# A nanobody interface on a DUF4431 domain-containing protein

The target is a DUF4431 domain-containing protein from Oxalobacteraceae. Its binding site spans several strands and adjoining loops, where acidic side chains lie among aromatic ones.

Target sequence: MRTVLKIASIALCSFSYMTVNAACLKYEPEEVTLAGKLHRETFPGSPNFESVADGDERETGFYLTLAQPICTQADSGSDRQAHESVREVQLVLSKEQYASLRPQLGQQLKLRGQLFSSFTGHHHADVLLRVDP

Starting nanobody sequence: EVQLVESGGGLVQPGGSLRLSCAASGFTFRHYYMSWVRQAPGKGLEWIGRISRYMSLNHNPSLKSLVTISRDNSKNTLYLQMNSLRAEDTATYYCARERPQSYDPGLSSLAYWGQGTTVTVSS

The two are predicted to dock like this:
Amino acid sequence: MRTVLKIASIALCSFSYMTVNAACLKYEPEEVTLAGKLHRETFPGSPNFESVADGDERETGFYLTLAQPICTQADSGSDRQAHESVREVQLVLSKEQYASLRPQLGQQLKLRGQLFSSFTGHHHADVLLRVDP
Amino acid sequence: EVQLVESGGGLVQPGGSLRLSCAASGFTFRHYYMSWVRQAPGKGLEWIGRISRYMSLNHNPSLKSLVTISRDNSKNTLYLQMNSLRAEDTATYYCARERPQSYDPGLSSLAYWGQGTTVTVSS
């Protein structure tokens, strides 16, 4: 009875700390594994990234809609911004990777690679995953 | 012909809540990142936050706890839920569409703006 008090049993508040710490991922060269649903999307491309109907090219790519949102940390000494709630990433794939992943469109899967943030008009999501070979 | 029309503003007591809406037309809404911005009387523009086409979020850190940004792509509508409002939240609130080639969240990424809706938080 006396020992029960410690407890400490009530100090379960410490468990709350663990959930907060797990969310924010680092950009390249850190390796990450993301889980989500693979899908295809087409956006307007060059030269204006505004409208296919007005003459811009079509850019079709693969995207991962994340099973749970992630956050990313700002990269000290670079322009890569923190993103606090990322629900999808754009995949950077080789032609071989496109072919191997195409049968898995619509499926839940895990992909490993390195994150970077958008910096050109070809980047249609805030955060991109360069998928490992 | 891009049009953004905010609504839902008005008078609210301190501690109250308000939901703003932004009706969009003239473009493919589901393809664009959208932002909320506010301007208090006599002050500059203050970016509130943004929501991606797939519901990814970024906020002005000083306002993150006060707001919830959401969208309904089937209704071409952007939403701002505000809770625990204070007198300093009195402002005109604008929705805005981001440029397609914008890479950094904030005011510099915004190309098309609505006319705004006024929120007054009276003490």
């Amino acid at each position: 009875m006396r020992t029960v008090l410690k407890i400490a049993s009530i100090a379960l508040c410490s468990f709350s700390y663990m959930t907060v710490n797990a969310a924010c991922l680092k950009y390249e060269p850190e390796e990450v594994t993301l889980a989500g649903k693979l899908h295809r999307e087409t956006f307007p491309g060059s030269p204006n990234f505004e409208s296919v109907a007005d003459g811009d090219e079509r850019e079709t790519g693969f995207y991962l809609t994340l099973a749970q949102p992630i956050c990313t940390q700002a990269d000290s000494g670079s322009d890569r911004q923190a993103h606090e709630s990322v629900r999808e990433v754009q995949l950077v794939l080789s032609k071989e990777q496109y072919a191997s992943l195409r049968p898995q469109l619509g499926q839940q899967l895990k992909l490993r690679g390195q994150l970077f943030s958008s910096f050109t008009g070809h980047h249609h999501a805030d955060v991109l995953l360069r998928v490992d070979p | 012909e891009v049009q953004l029309v905010e609504s839902g503003g008005g008078l609210v007591q301190p501690g109250g809540s308000l939901r703003l809406s932004c009706a969009a037309s003239g473009f493919t809404f589901r393809h664009y990142y959208m932002s909320w911005v506010r301007q208090a009387p006599g002050k500059g523009l203050e970016w509130i936050g943004r929501i991606s086409r797939y519901m990814s979020l970024n906020h002005n850190p000083s306002l993150k706890s006060l707001v919830t940004i959401s969208r309904d792509n089937s209704k071409n509508t952007l939403y701002l839920q505000m809770n625990s409002l204070r007198a300093e939240d009195t402002a005109t609130y604008y929705c805005a569409r981001e440029r397609p080639q914008s890479y950094d969240p904030g005011l510099s990424s915004l190309a098309y703006w609505g006319q705004g809706t006024t929120v007054t938080v009276s003490s």

All structures and binding changes described here are computational predictions rather than experimental observations. Residues are numbered sequentially along each chain, not by an antibody scheme. Each trial mutates the nanobody and is compared with the parent sequence, the best design up to that point.

## The CDR3 contact and the CDR2 loop

The first trial, Y103S, replaces a CDR3 tyrosine that lies against target S118, F119 and T120 and hydrogen-bonds to the backbone of G121. Predicted affinity is lower. The complex cannot be modelled reliably, so loss of the ring's packing is only a plausible explanation.

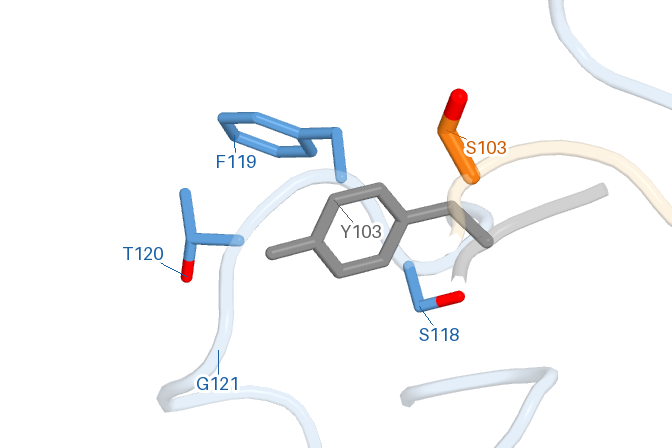
Y103S beside target S118 to G121, with the old side chain gray, the new one orange and target residues blue. Each close-up shows one of several predicted models, with close polar atoms joined by dashes; the text counts only contacts that most of the models share.

In CDR2, Y54M exchanges a tyrosine that touches target H39 and E88 and hydrogen-bonds to E41. Predicted affinity increases greatly, and M54 enters the parent sequence. The methionine keeps contact with E88 and reaches target F43 and Y63, while binder H31 gains contact with target P44. A flexible, nonpolar chain probably fits these aromatic rings well enough to outweigh the lost hydrogen bond.

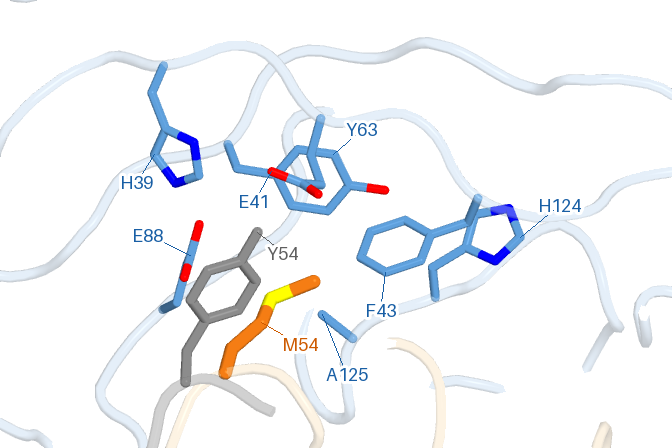
Y54M among target H39, E41, F43, Y63 and E88.

S56R and L57Y are made together. Binder S56 touches target V86 and hydrogen-bonds to the R87 backbone, while binder L57 pairs its backbone with that of target S85. The combination is predicted to be strongly deleterious. No dependable binding geometry emerges; arginine may be too bulky for the serine's place, but this trial cannot separate the mutations.

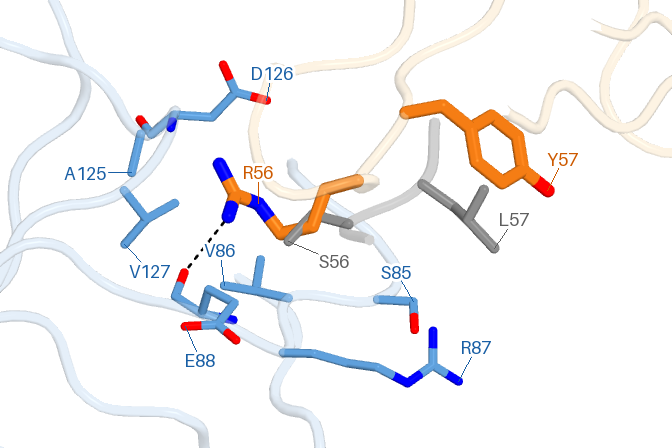
S56R and L57Y near target S85 to E88 and D126.

Y103R puts arginine in place of the ring that covers target S118 to T120 and, in this parent, hydrogen-bonds to the T120 and G121 backbone. The mutation is expected to hurt. Arginine retains only the F119 contact, suggesting that length cannot substitute for a broad ring. The salt bridge from binder R97 to target E50 also disappears.

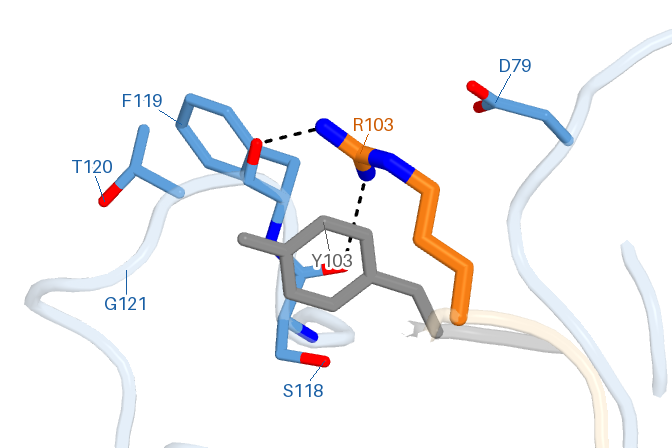
Y103R with target D79 and S118 to G121.

## CDR2 and the surface around target D126

S56D introduces a negative charge where serine meets target V86 and the R87 backbone. Predicted affinity decreases sharply. Aspartate preserves both contacts and adds one with target S85, but it lies close to target D126, and repulsion between the carboxylates is likely to contribute.

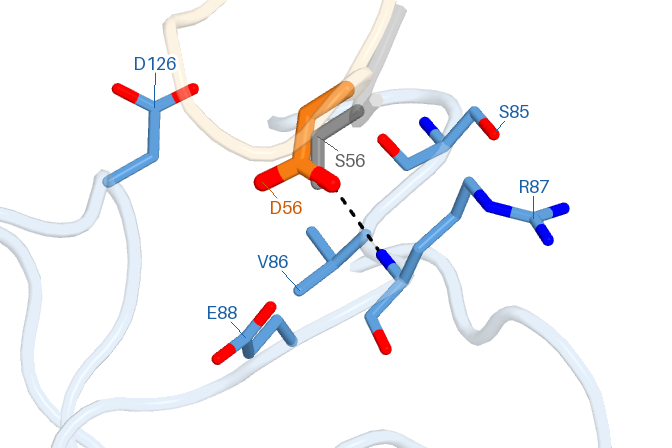
S56D beside target S85 to E88 and D126.

R53S shortens an arginine that rests against target F43 and H124 and hydrogen-bonds to the H124 backbone. This is predicted to impair binding. Serine only grazes those residues, apparently lacking the necessary reach. Binder H31 gains a hydrogen bond to the target T42 backbone, while binder R97 loses its salt bridge to target E50.

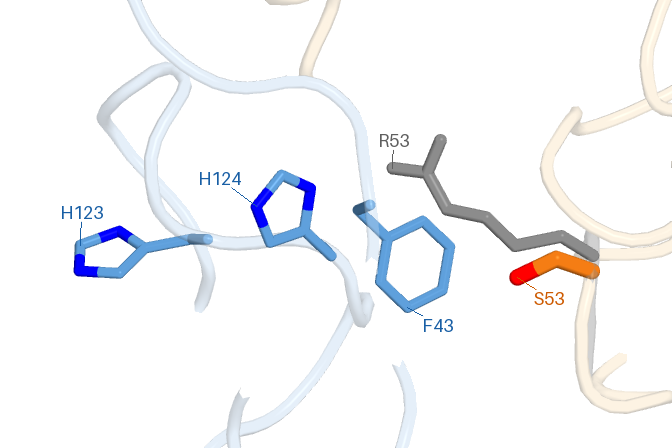
R53S with target F43, H123 and H124.

Binder R50 forms a salt bridge with target D126, and R50T replaces it with a short, neutral residue. Predicted affinity is much lower. Threonine makes no persistent contact with the target, which points to the charge pair as an important anchor.

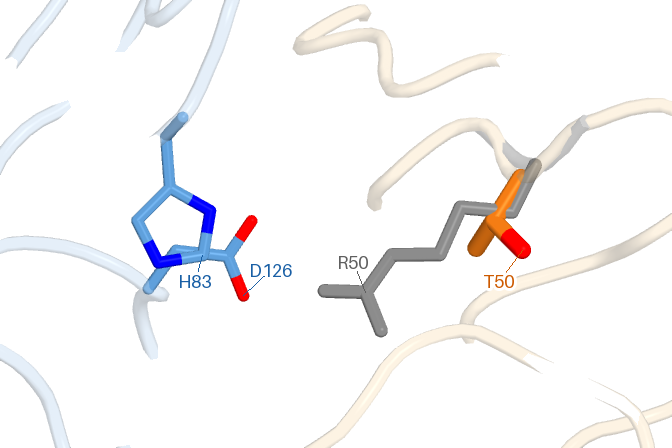
R50T near target H83 and D126.

L57T and N58I alter neighbouring residues along a target strand. Binder L57 makes a backbone hydrogen bond with target S85, and N58 bonds to target H83 and the E84 backbone. Together the mutations are expected to hurt considerably. T57 pairs with the backbones of both E84 and S85, but I58 merely rests against H83. Binder S56 trades its bond to target R87 for contact with D126, and binder P105 meets target Q81. Losing the asparagine's hydrogen bonds may be responsible, although neither mutation is tested alone.

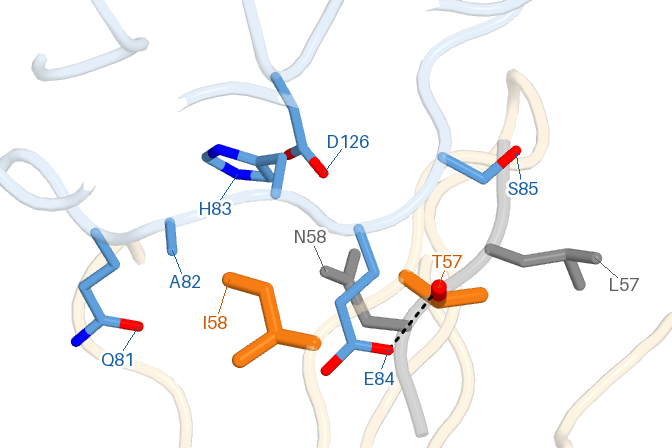
L57T and N58I along target Q81 to S85.

## CDR1, CDR3 and the strand edge

In CDR1, H31Y replaces a histidine lying against target F43 and P44. Predicted affinity is higher, and Y31 joins M54 in the parent sequence. Tyrosine has the same partners, and the salt bridge from binder R97 to target E50 is lost, so the contacts alone do not explain the gain. The larger ring may cover this nonpolar patch more fully.

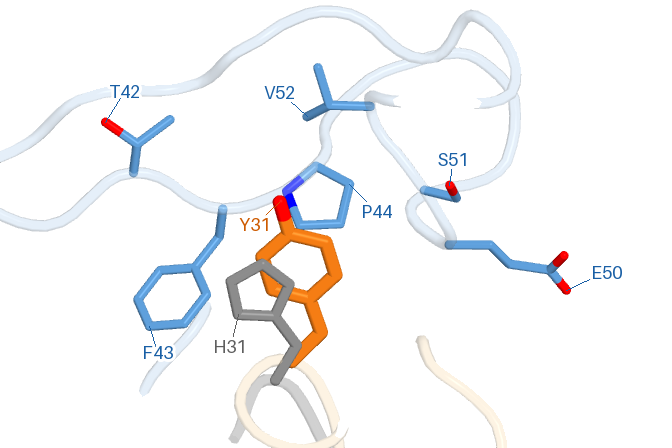
H31Y with target T42 to P44 and E50 to V52.

L57R is combined with Y103M, changing both the residue paired with the target S85 backbone and the tyrosine on the target's S118 to G121 loop. The pair is predicted to be deleterious. R57 keeps the backbone bond, whereas M103 touches F119 and T120 without the tyrosine's hydrogen bonds. Binder K64 also loses its salt bridge to target E84, and binder D104 its contact with target Q81. The missing tyrosine is a plausible cause, but its share is uncertain.

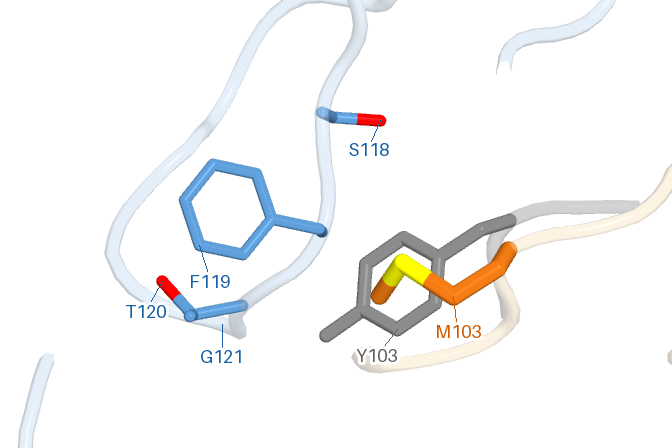
Y103M beside target S118 to G121.

L57Y alone changes the side chain at the backbone pairing with target S85. It is predicted to be roughly neutral and is not carried forward. The pairing persists, the ring contacts target E84 and S85, and binder Y31 reaches target S51. These gains may be offset by the loss, again, of the binder's K64 salt bridge and D104 contact. The result also implicates S56R in the earlier double mutation, although the parent differs.

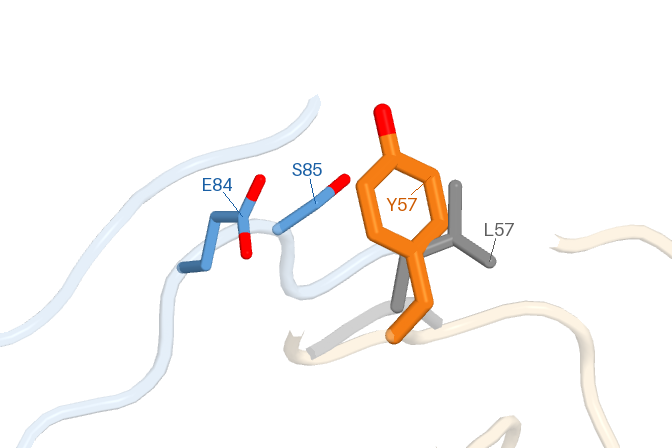
L57Y next to target E84 and S85.

Y103E places a carboxylate where tyrosine spans target S118 to G121. Predicted affinity decreases. Glutamate, like arginine, touches only F119. That opposite charges fare alike suggests that the loop favors the tyrosine's shape and hydrogen bonding over either charge.

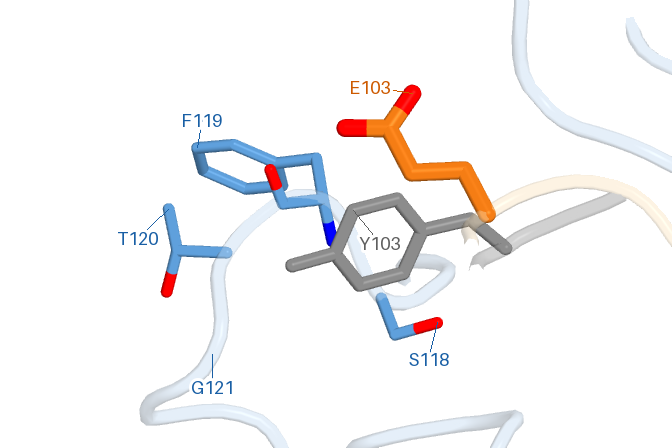
Y103E beside target S118 to G121.

## The partners of target D126 and E84

S56N enlarges the serine that hydrogen-bonds to the target R87 backbone. The mutation is predicted to impair binding severely. Yet asparagine keeps that bond, touches target V86 and adds bonds to the E88 backbone and to D126. These contacts do not account for the result. Since neutral asparagine fares as poorly as aspartate, size or shape may matter here beyond charge.

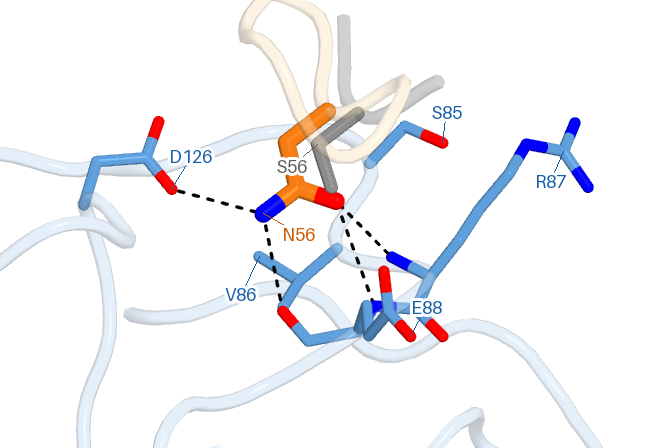
S56N among target S85 to E88 and D126.

R50Y substitutes an aromatic ring for the arginine that forms a salt bridge with target D126. Predicted affinity is lower. Tyrosine lies against D126 and hydrogen-bonds to it, and the nanobody shifts on the target. A neutral hydrogen bond seems to replace the charge pair only in part, consistent with the larger penalty for threonine, which keeps no stable contact.

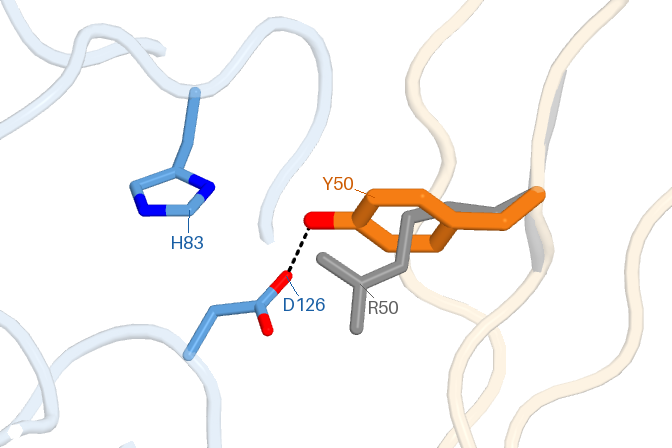
R50Y near target H83 and D126, with the old binder superimposed on the new pose.

Y33N and S56T change CDR1 and CDR2 together. Binder Y33 rests against target D126 and hydrogen-bonds to its side chain and backbone, while binder S56 bonds to the target R87 backbone. The combination is predicted to be beneficial, and both mutations enter the parent sequence. N33 has no lasting target contact, but T56 touches target H83 and D126, and both T56 and binder S52 hydrogen-bond to D126.

Binder L57 adds a backbone bond with target E84 and packing against S85, while binder N58 loses its bond to the E84 backbone. In CDR3, P100 and D104 lose contact with target F49 and Q81, respectively. Removing the tyrosine may let CDR2 settle around D126, but neither mutation can be credited separately.

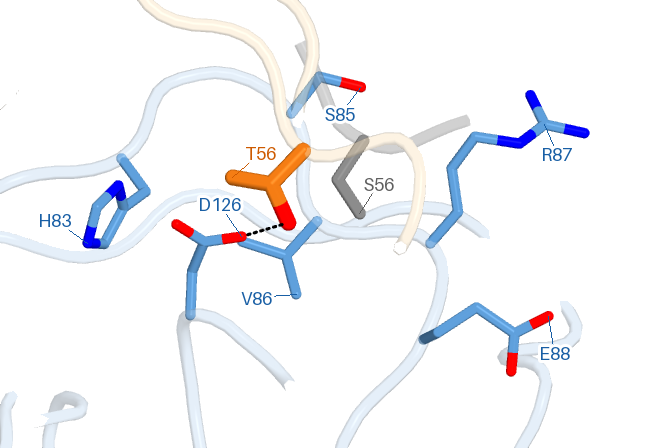
S56T with target H83, S85 to E88 and D126.

H59Y is paired with Y103R. Binder H59 lies against target E84 and hydrogen-bonds to it through both backbone and side chain, while Y103 covers the target's S118 to G121 loop. Predicted affinity decreases steeply. Y59 scarcely reaches E84, R103 keeps only F119, and binder L57 loses its contacts with target E84 and S85. Because Y103R alone carries a smaller penalty in an earlier parent, disruption along this strand probably adds to the cost.

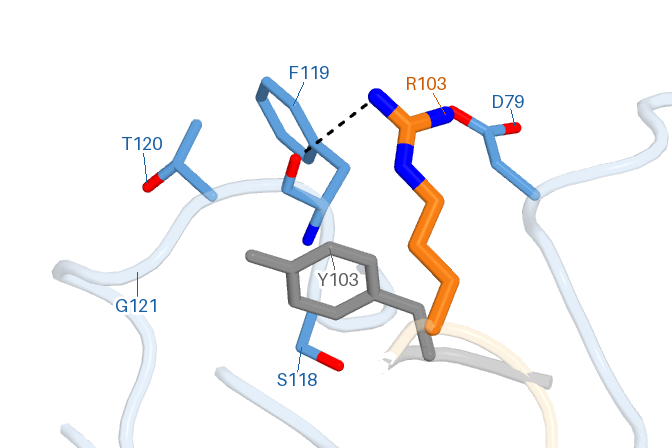
Y103R near target D79 and S118 to G121.

## The interface as a whole

The best design carries H31Y, Y33N, Y54M and S56T. Its predicted affinity is much higher than that of the starting nanobody, and its interface is modelled with confidence.

Final nanobody sequence: EVQLVESGGGLVQPGGSLRLSCAASGFTFRYYNMSWVRQAPGKGLEWIGRISRMMTLNHNPSLKSLVTISRDNSKNTLYLQMNSLRAEDTATYYCARERPQSYDPGLSSLAYWGQGTTVTVSS

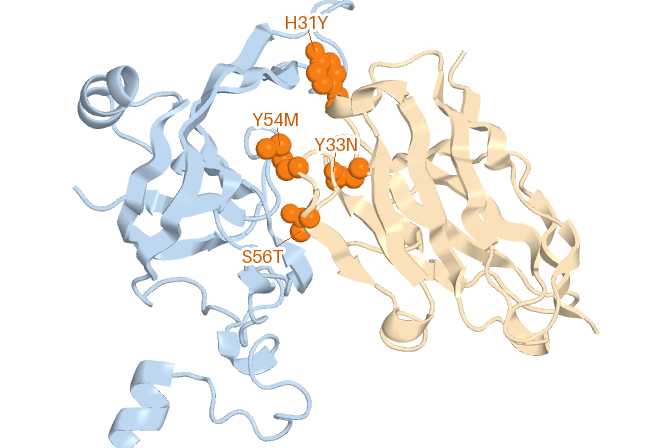
The final complex, with the target pale blue, the binder pale orange and side chains that differ from the start as orange spheres.

On the patch formed by target F43, P44 and Y63, the predictions favor flexible, nonpolar methionine at binder position 54, tyrosine at 31 and a long arginine at 53 that also reaches target H124. At target D126 they favor a salt bridge from R50 and a small hydroxyl-bearing residue at 56, either serine or, better, threonine together with N33. Along target H83 to S85, they favor backbone pairing at binder position 57, which tolerates leucine or tyrosine. Keeping the polar N58 and H59 beside it also appears preferable, though that evidence comes from double mutations. On the target's S118 to G121 loop, tyrosine is preferred at binder position 103 over every replacement tried.

The predictions disfavor aspartate, asparagine and probably arginine at binder position 56, removing the charge at 50, shortening the side chain at 53 and giving up the ring at 103.